Substitutions at the interface of a nanobody with a Roadblock/LAMTOR2 domain protein

The target is a Roadblock/LAMTOR2 domain-containing protein from Methanomicrobiales: MLKQILNKFLILHDVQAAIVIQENGEIIQSMKSGIMIKEELQEVIATIMLDSKKTAAQFGNASLSMVFVEFSDHFLILGPVMEEFYLVVIAKNTANIGQITYEMKKNQDAIVSLL

The starting binder is a nanobody (VHH): EVQLQESGGGLVQAGGSLRLSCAASGRTSRLATMGWFRQAPGKEREFVAEILLKIGSTYYADSVKGRFTISRDNAKNTVYLQMNSLKPEDTAVYYCAADDKYESDDDYWGQGTQVTVSS

This is the structural model for those sequences.
């Protein structure tokens, strides 16, 4: 069920992983193509999300929409789906970021319904 | 290297109940989900039920909703399938399955347990 929704991201050009993760770093479900997710990534994601929420709170609305982290060869794209749950997409730096973020927003309610 | 072991299958009359168990051993912390599939002779394997191990959310095939309940005991690394109001069409080999958090090609399967529902 949740795996089927996450697979919609893996059909996008150069997307390598889609992960639903709790705020504490626990992976709920993942789909991957051609990569292994390192266990240390969970802790890093939790730190990124905590600090990003603090940053958003400085802008009055406090509503976090998306976080982008660009590496030399990859993007990490994070977005909230509901309280305490985030969707994380890992893609090559040649990926279409706009297409990925559109699909993240489009599928948010479906992911929430399965949590 | 996760191993899944089913138990609890057998012969039961229509309207009866059975409880299947699936015990996971090995590196069970890497599992994201556990669930059940079934395969009747001459048919394709079909989804029955699934549970997200960390948060406990459950999913069911329409054909079993209201009759079957999946549950977990994380301390024992075990999931259960309580099957009530059994019908002859529930006759199948039931397989436990689990998904890996980290690698997509590391889906795990048990050996299967036979459930036969007589009229």

The site spans the target's N-terminus, strand and loop residues from Gln22 to Lys38, helical Glu39 and Gln42, Phe85, and the C-terminal Ser113 to Leu115. The binder's CDR2 covers a largely hydrophobic patch of target Met1, Ile28, Phe85, Leu114 and Leu115. CDR3 meets a mixed surface, where target Ile27 and Ile37 lie among charged residues.

Residues are numbered sequentially along each chain, not by an antibody scheme. All structures and binding effects described here are computed predictions, and none has been measured. Each design is made from, and compared with, the best so far, termed the incumbent.

If Tyr59Phe is introduced into the binder's CDR2, binding is predicted to weaken greatly. Tyr59 rests against target Met1 and Leu114 and hydrogen-bonds to the Leu114 backbone. Phenylalanine lacks only the hydroxyl, yet no reliable complex is obtained, suggesting that this bond helps anchor the loop.

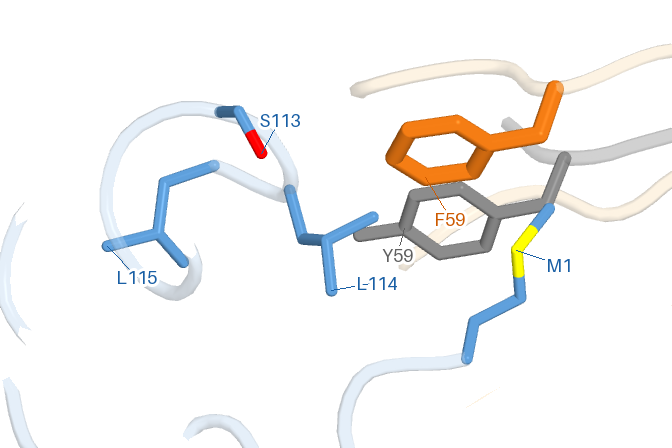
Tyr59Phe, with the old side chain in gray, the new one in orange, and target Met1, Ser113, Leu114 and Leu115 in blue. Here and below, any dashes link polar atoms that lie close in one sampled model; the text goes by what most predictions agree on, which may be fewer bonds.

The CDR2 variant Glu50Asp with Ile55Trp is predicted to perform far worse than the incumbent. Glu50 only grazes target Met1, whereas Ile55 nestles among target Ile28, Phe85 and Leu115. The variant cannot be placed with confidence. Tryptophan may be too bulky for that patch, although its effect is not separable from the shortening at position 50.

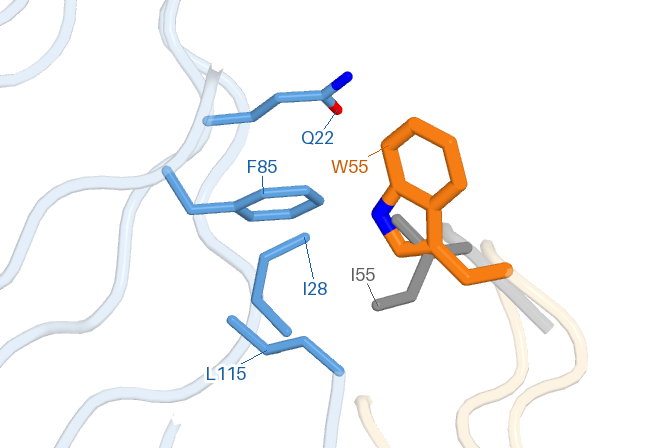
Ile55Trp beside target Gln22, Ile28, Phe85 and Leu115.

Modelled binding after Glu50Leu in CDR2 and Asp107Gln in CDR3 is far worse than that of the incumbent. Both substitutions remove a negative charge, one near target Met1 and the other salt-bridged to target Lys3. No dependable binding arrangement emerges to show which matters more.

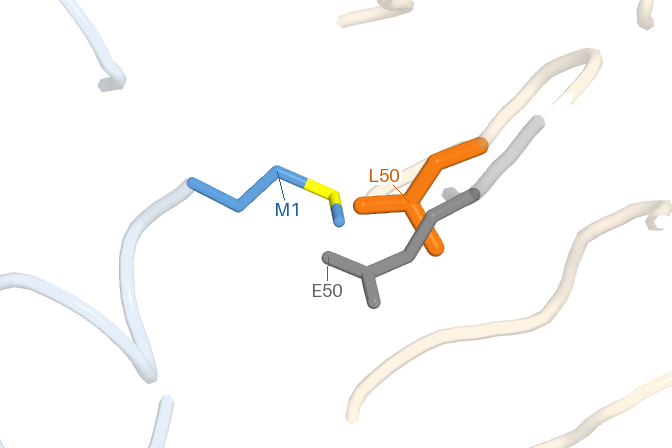
Glu50Leu beside target Met1.

If Tyr59Leu is introduced, binding is expected to weaken. Leucine keeps the packing against target Met1 and Leu114 but cannot hydrogen-bond to the Leu114 backbone. CDR3 also loses backbone bonds to target Lys32 and Ile37. New contacts, including a salt bridge from binder Glu103 to Lys32, apparently do not compensate.

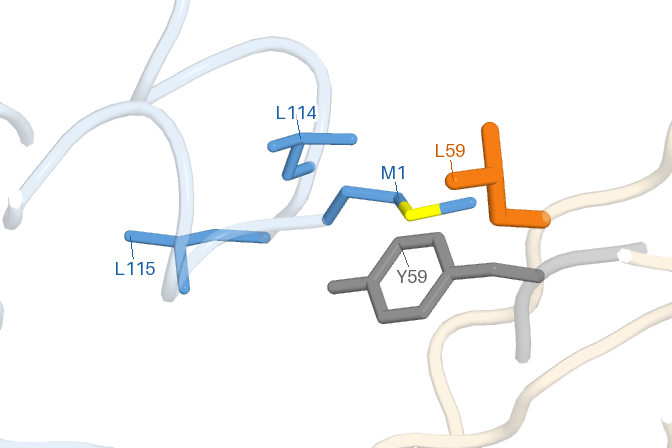
Tyr59Leu with target Met1, Leu114 and Leu115.

The variant combining Lys54Gln in CDR2 with Tyr102Phe in CDR3 is predicted to perform better than the incumbent. Gln54 retains the packing against target Glu26 and Ile28, and its amide adds a hydrogen bond to target Gln22. Phe102 gives up a hydrogen bond to target Gln42 but still lies against Ile27, Ile37, Glu39 and Gln42 and keeps its backbone pairing with Ile37. The hydroxyl thus seems dispensable here, though neither substitution can be credited alone. Both are carried forward.

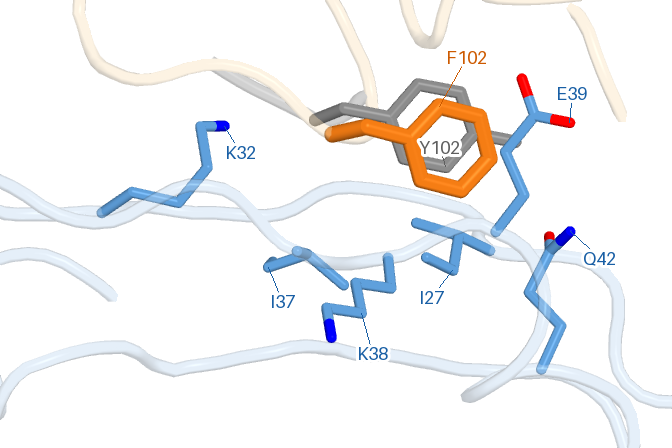
Tyr102Phe among target Ile27, Ile37, Glu39 and Gln42.

Computed binding after Tyr59Trp and the reversion Phe102Tyr is worse than that of the incumbent. Tyr102 recovers its hydrogen bond to target Gln42. Trp59 contacts target Met1 and Leu114 but loses the bond to the Leu114 backbone. A larger ring may be no replacement for that bond, although the reversion could also contribute.

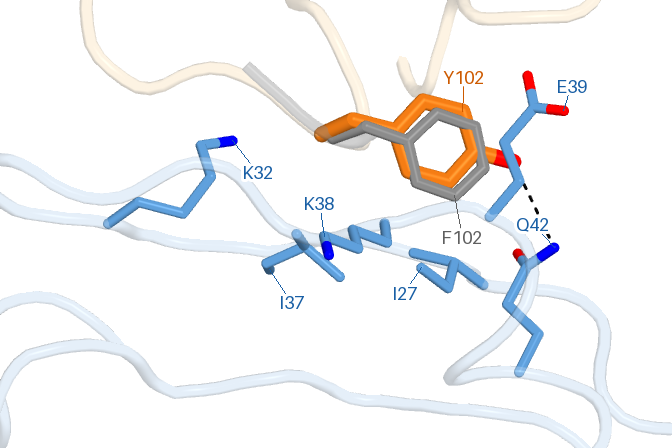
Phe102Tyr among target Ile27, Ile37, Glu39 and Gln42.

If Phe102Met is introduced, predicted binding weakens sharply. The phenyl ring lies against target Ile27, Ile37, Glu39 and Gln42, and without it no credible complex is found. Methionine is hydrophobic but flexible, so this surface probably favors a flat, rigid ring.

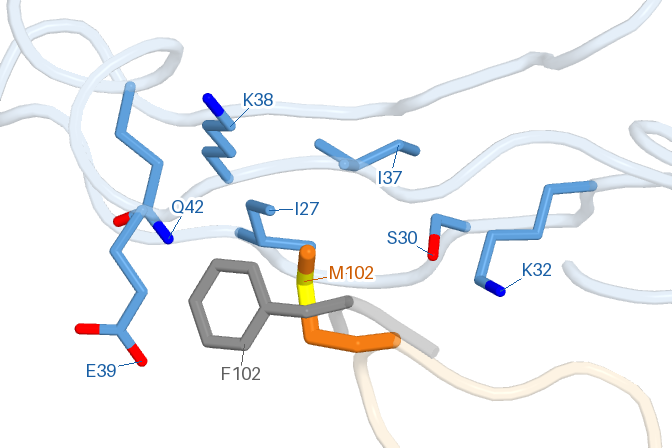
Phe102Met among target Ile27, Ile37, Glu39 and Gln42.

The variant with Ser57Arg in CDR2 and Asp107Tyr in CDR3 is predicted to outperform the incumbent. Ser57 hydrogen-bonds to the backbone of target Leu115. The longer arginine, whose guanidinium suits exposed carbonyls, also reaches the backbone of target Ser113 and leans on Leu114. Tyr107 trades the salt bridge with target Lys3 for a glancing contact, while binder Ala32 gains contact with target Gln29, and binder Asp105 with target Lys3 and Met31. The substitutions' contributions are unresolved, and both enter the incumbent.

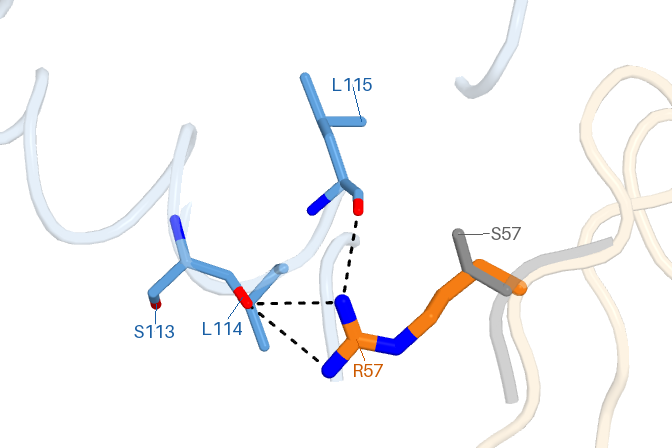
Ser57Arg with target Ser113, Leu114 and Leu115.

Predicted binding after Arg57Val in CDR2 and Asp99Gln in CDR3 is far worse than that of the incumbent. Valine's side chain cannot hydrogen-bond to the target's C-terminal backbone, and neutral glutamine cannot preserve Asp99's salt bridge with target Lys3. Either loss might explain why no trustworthy complex results.

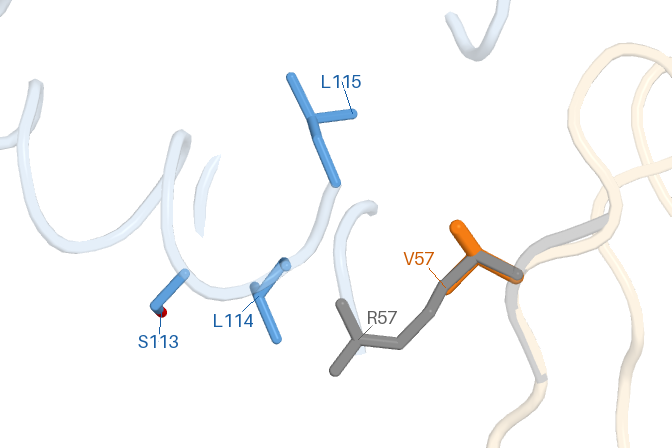
Arg57Val, laid onto the earlier design's pose, with target Ser113, Leu114 and Leu115.

If Asp100Ser is introduced into CDR3, binding is predicted to improve. Both residues bond to target Lys32 through their backbone, so direct contact does not explain the gain. Elsewhere, binder Arg57, Asp99 and Glu103 gain hydrogen bonds to target Leu114, Gln29 and Lys32, respectively, while binder Asp105 loses its bond to target Lys3. A small, neutral, polar residue may let the loop settle more favorably. Ser100 is carried forward.

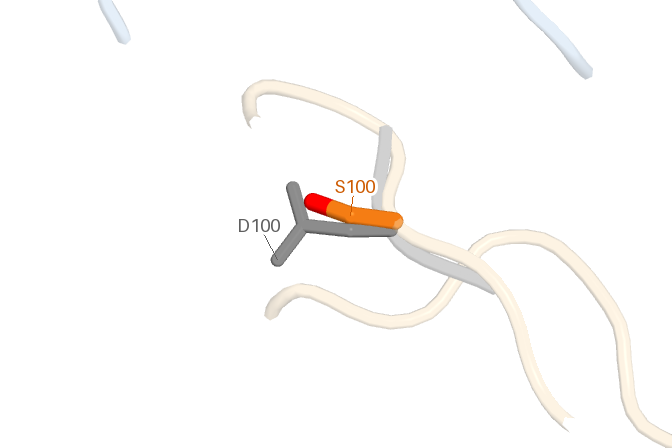
Asp100Ser, with no target residue close enough to be drawn.

The CDR3 variant Lys101Glu is predicted to perform far worse than the incumbent. Lys101 forms a salt bridge with target Glu26, lies along Ile27 and bonds through its backbone to target Ser30. The variant has no reliable placement, plausibly because the reversal sets two carboxylates against each other.

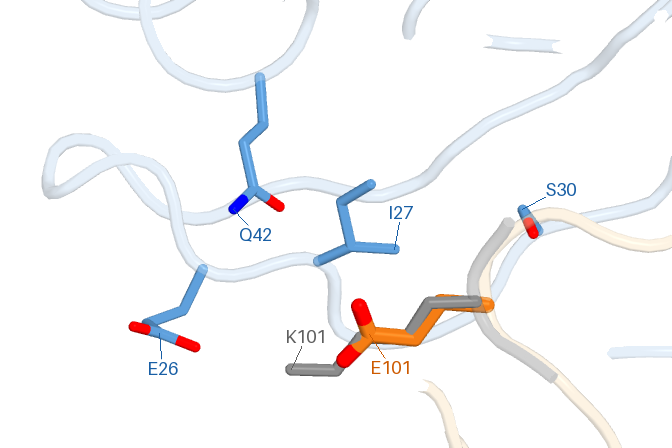
Lys101Glu with target Glu26, Ile27, Ser30 and Gln42.

Modelled binding after Ser100Ala and Asp105Tyr, both in CDR3, is far worse than that of the incumbent. Ala100 loses the backbone bond to target Lys32. Tyr105 still touches target Met31 but forfeits the aspartate's salt bridge, hydrogen bond and packing with Lys32. Binder Phe102 also loses its backbone pairing with target Ile37, suggesting that the pair unsettles the wider loop.

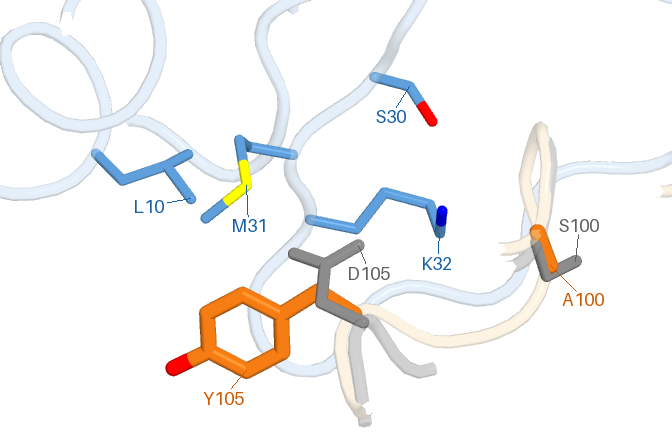
Asp105Tyr and Ser100Ala with target Leu10, Ser30, Met31 and Lys32.

If Tyr59Phe and Asp105Arg are introduced together, binding is expected to weaken greatly. Phe59 keeps its packing but lacks the bond to the target Leu114 backbone. Arg105 makes no lasting target contact, perhaps because target Lys32, the aspartate's partner, repels it. Both changes remove polar contacts and may share the cost.

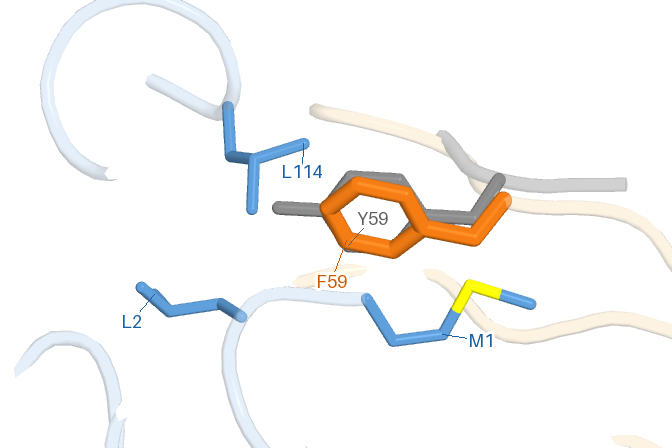
Tyr59Phe with target Met1, Leu2 and Leu114.

The double reversion Arg57Ser with Ser100Asp is predicted to perform worse than the incumbent. Ser57 merely brushes target Leu114 and Leu115, without arginine's hydrogen bonds. Asp100 loses the backbone bond to target Lys32, and binder Tyr107 loses a hydrogen bond it makes to target Lys3 in the incumbent. This agrees with the earlier benefit of Ser100 but does not isolate Arg57.

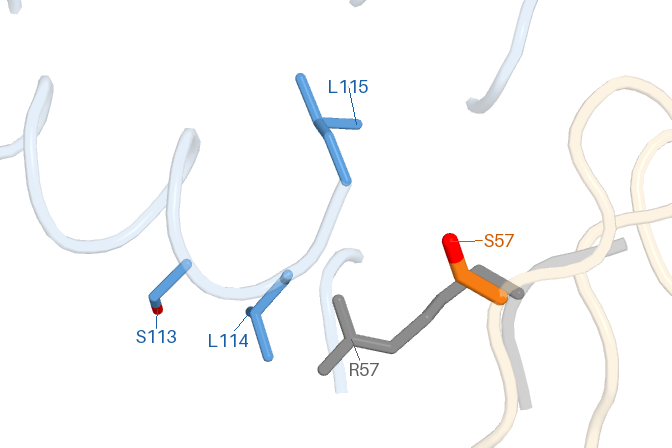
Arg57Ser with target Ser113, Leu114 and Leu115.

Computed binding after Arg30His in CDR1 and Glu50Trp in CDR2 is far worse than that of the incumbent. Histidine, shorter and mostly neutral, replaces a salt bridge to target Glu39 with a hydrogen bond. Trp50 contacts target Met1 as glutamate does, while binder Asp105 loses contacts with target Met31 and Lys32. Lost charge pairing, added bulk or both may be responsible.

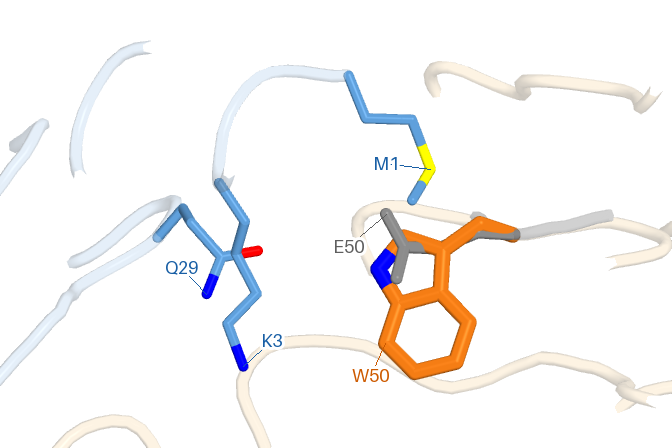
Glu50Trp with target Met1, Lys3 and Gln29.

If Tyr59Arg and Lys101Pro are introduced, predicted binding falls steeply. Arg59 touches target Met1 but no longer engages Leu114. Pro101 stays against target Ile27 and makes a backbone bond to Lys32, but loses the bond to target Ser30 and the salt bridge with Glu26. Proline has neither a charge nor a backbone NH, which may account for those losses, although either substitution could drive the outcome.

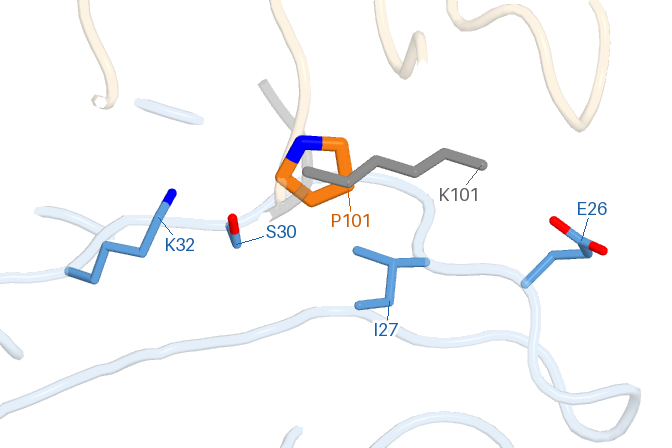
Lys101Pro with target Glu26, Ile27, Ser30 and Lys32.

The best design overall carries Lys54Gln, Ser57Arg, Asp100Ser, Tyr102Phe and Asp107Tyr, and is predicted to bind far better than the starting nanobody: EVQLQESGGGLVQAGGSLRLSCAASGRTSRLATMGWFRQAPGKEREFVAEILLQIGRTYYADSVKGRFTISRDNAKNTVYLQMNSLKPEDTAVYYCAADSKFESDDYYWGQGTQVTVSS

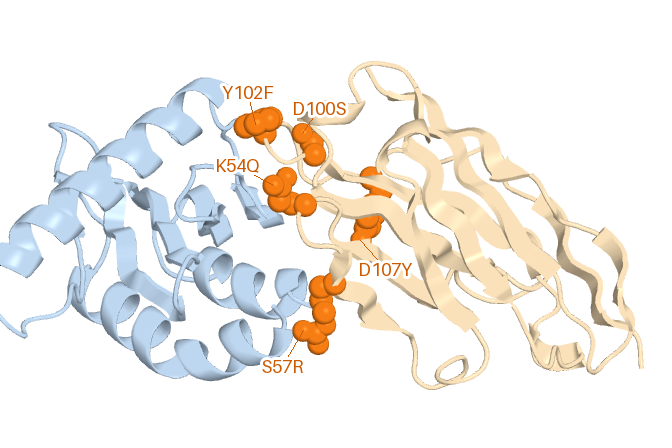
The final complex, with the target in pale blue, the binder in pale orange, and side chains that differ from the start as orange spheres.

In CDR2, the predictions favor hydrophobic packing secured by hydrogen bonds to the target's C-terminal backbone. Tyr59 supplies both, and every design replacing it fares worse. The favored loop also has a long hydrogen-bond donor at 57 (arginine), an amide at 54 facing target Gln22, and an aliphatic residue at 55, although these preferences rest on paired substitutions.

In CDR3, they favor a positive charge at 101 facing target Glu26, an aromatic ring at 102 against target Ile27 and Ile37, and serine at 100. Paired designs further support acids at 99 and 105, opposite target Lys3 and Lys32, and the retention of binder Arg30 and Glu50, while position 107 accommodates tyrosine. The changes most clearly to avoid are removing the hydroxyl at 59, reversing the charge at 101 and exchanging the ring at 102 for a flexible chain. With less certainty, the predictions also disfavor bulky residues at 50, 55 and 105.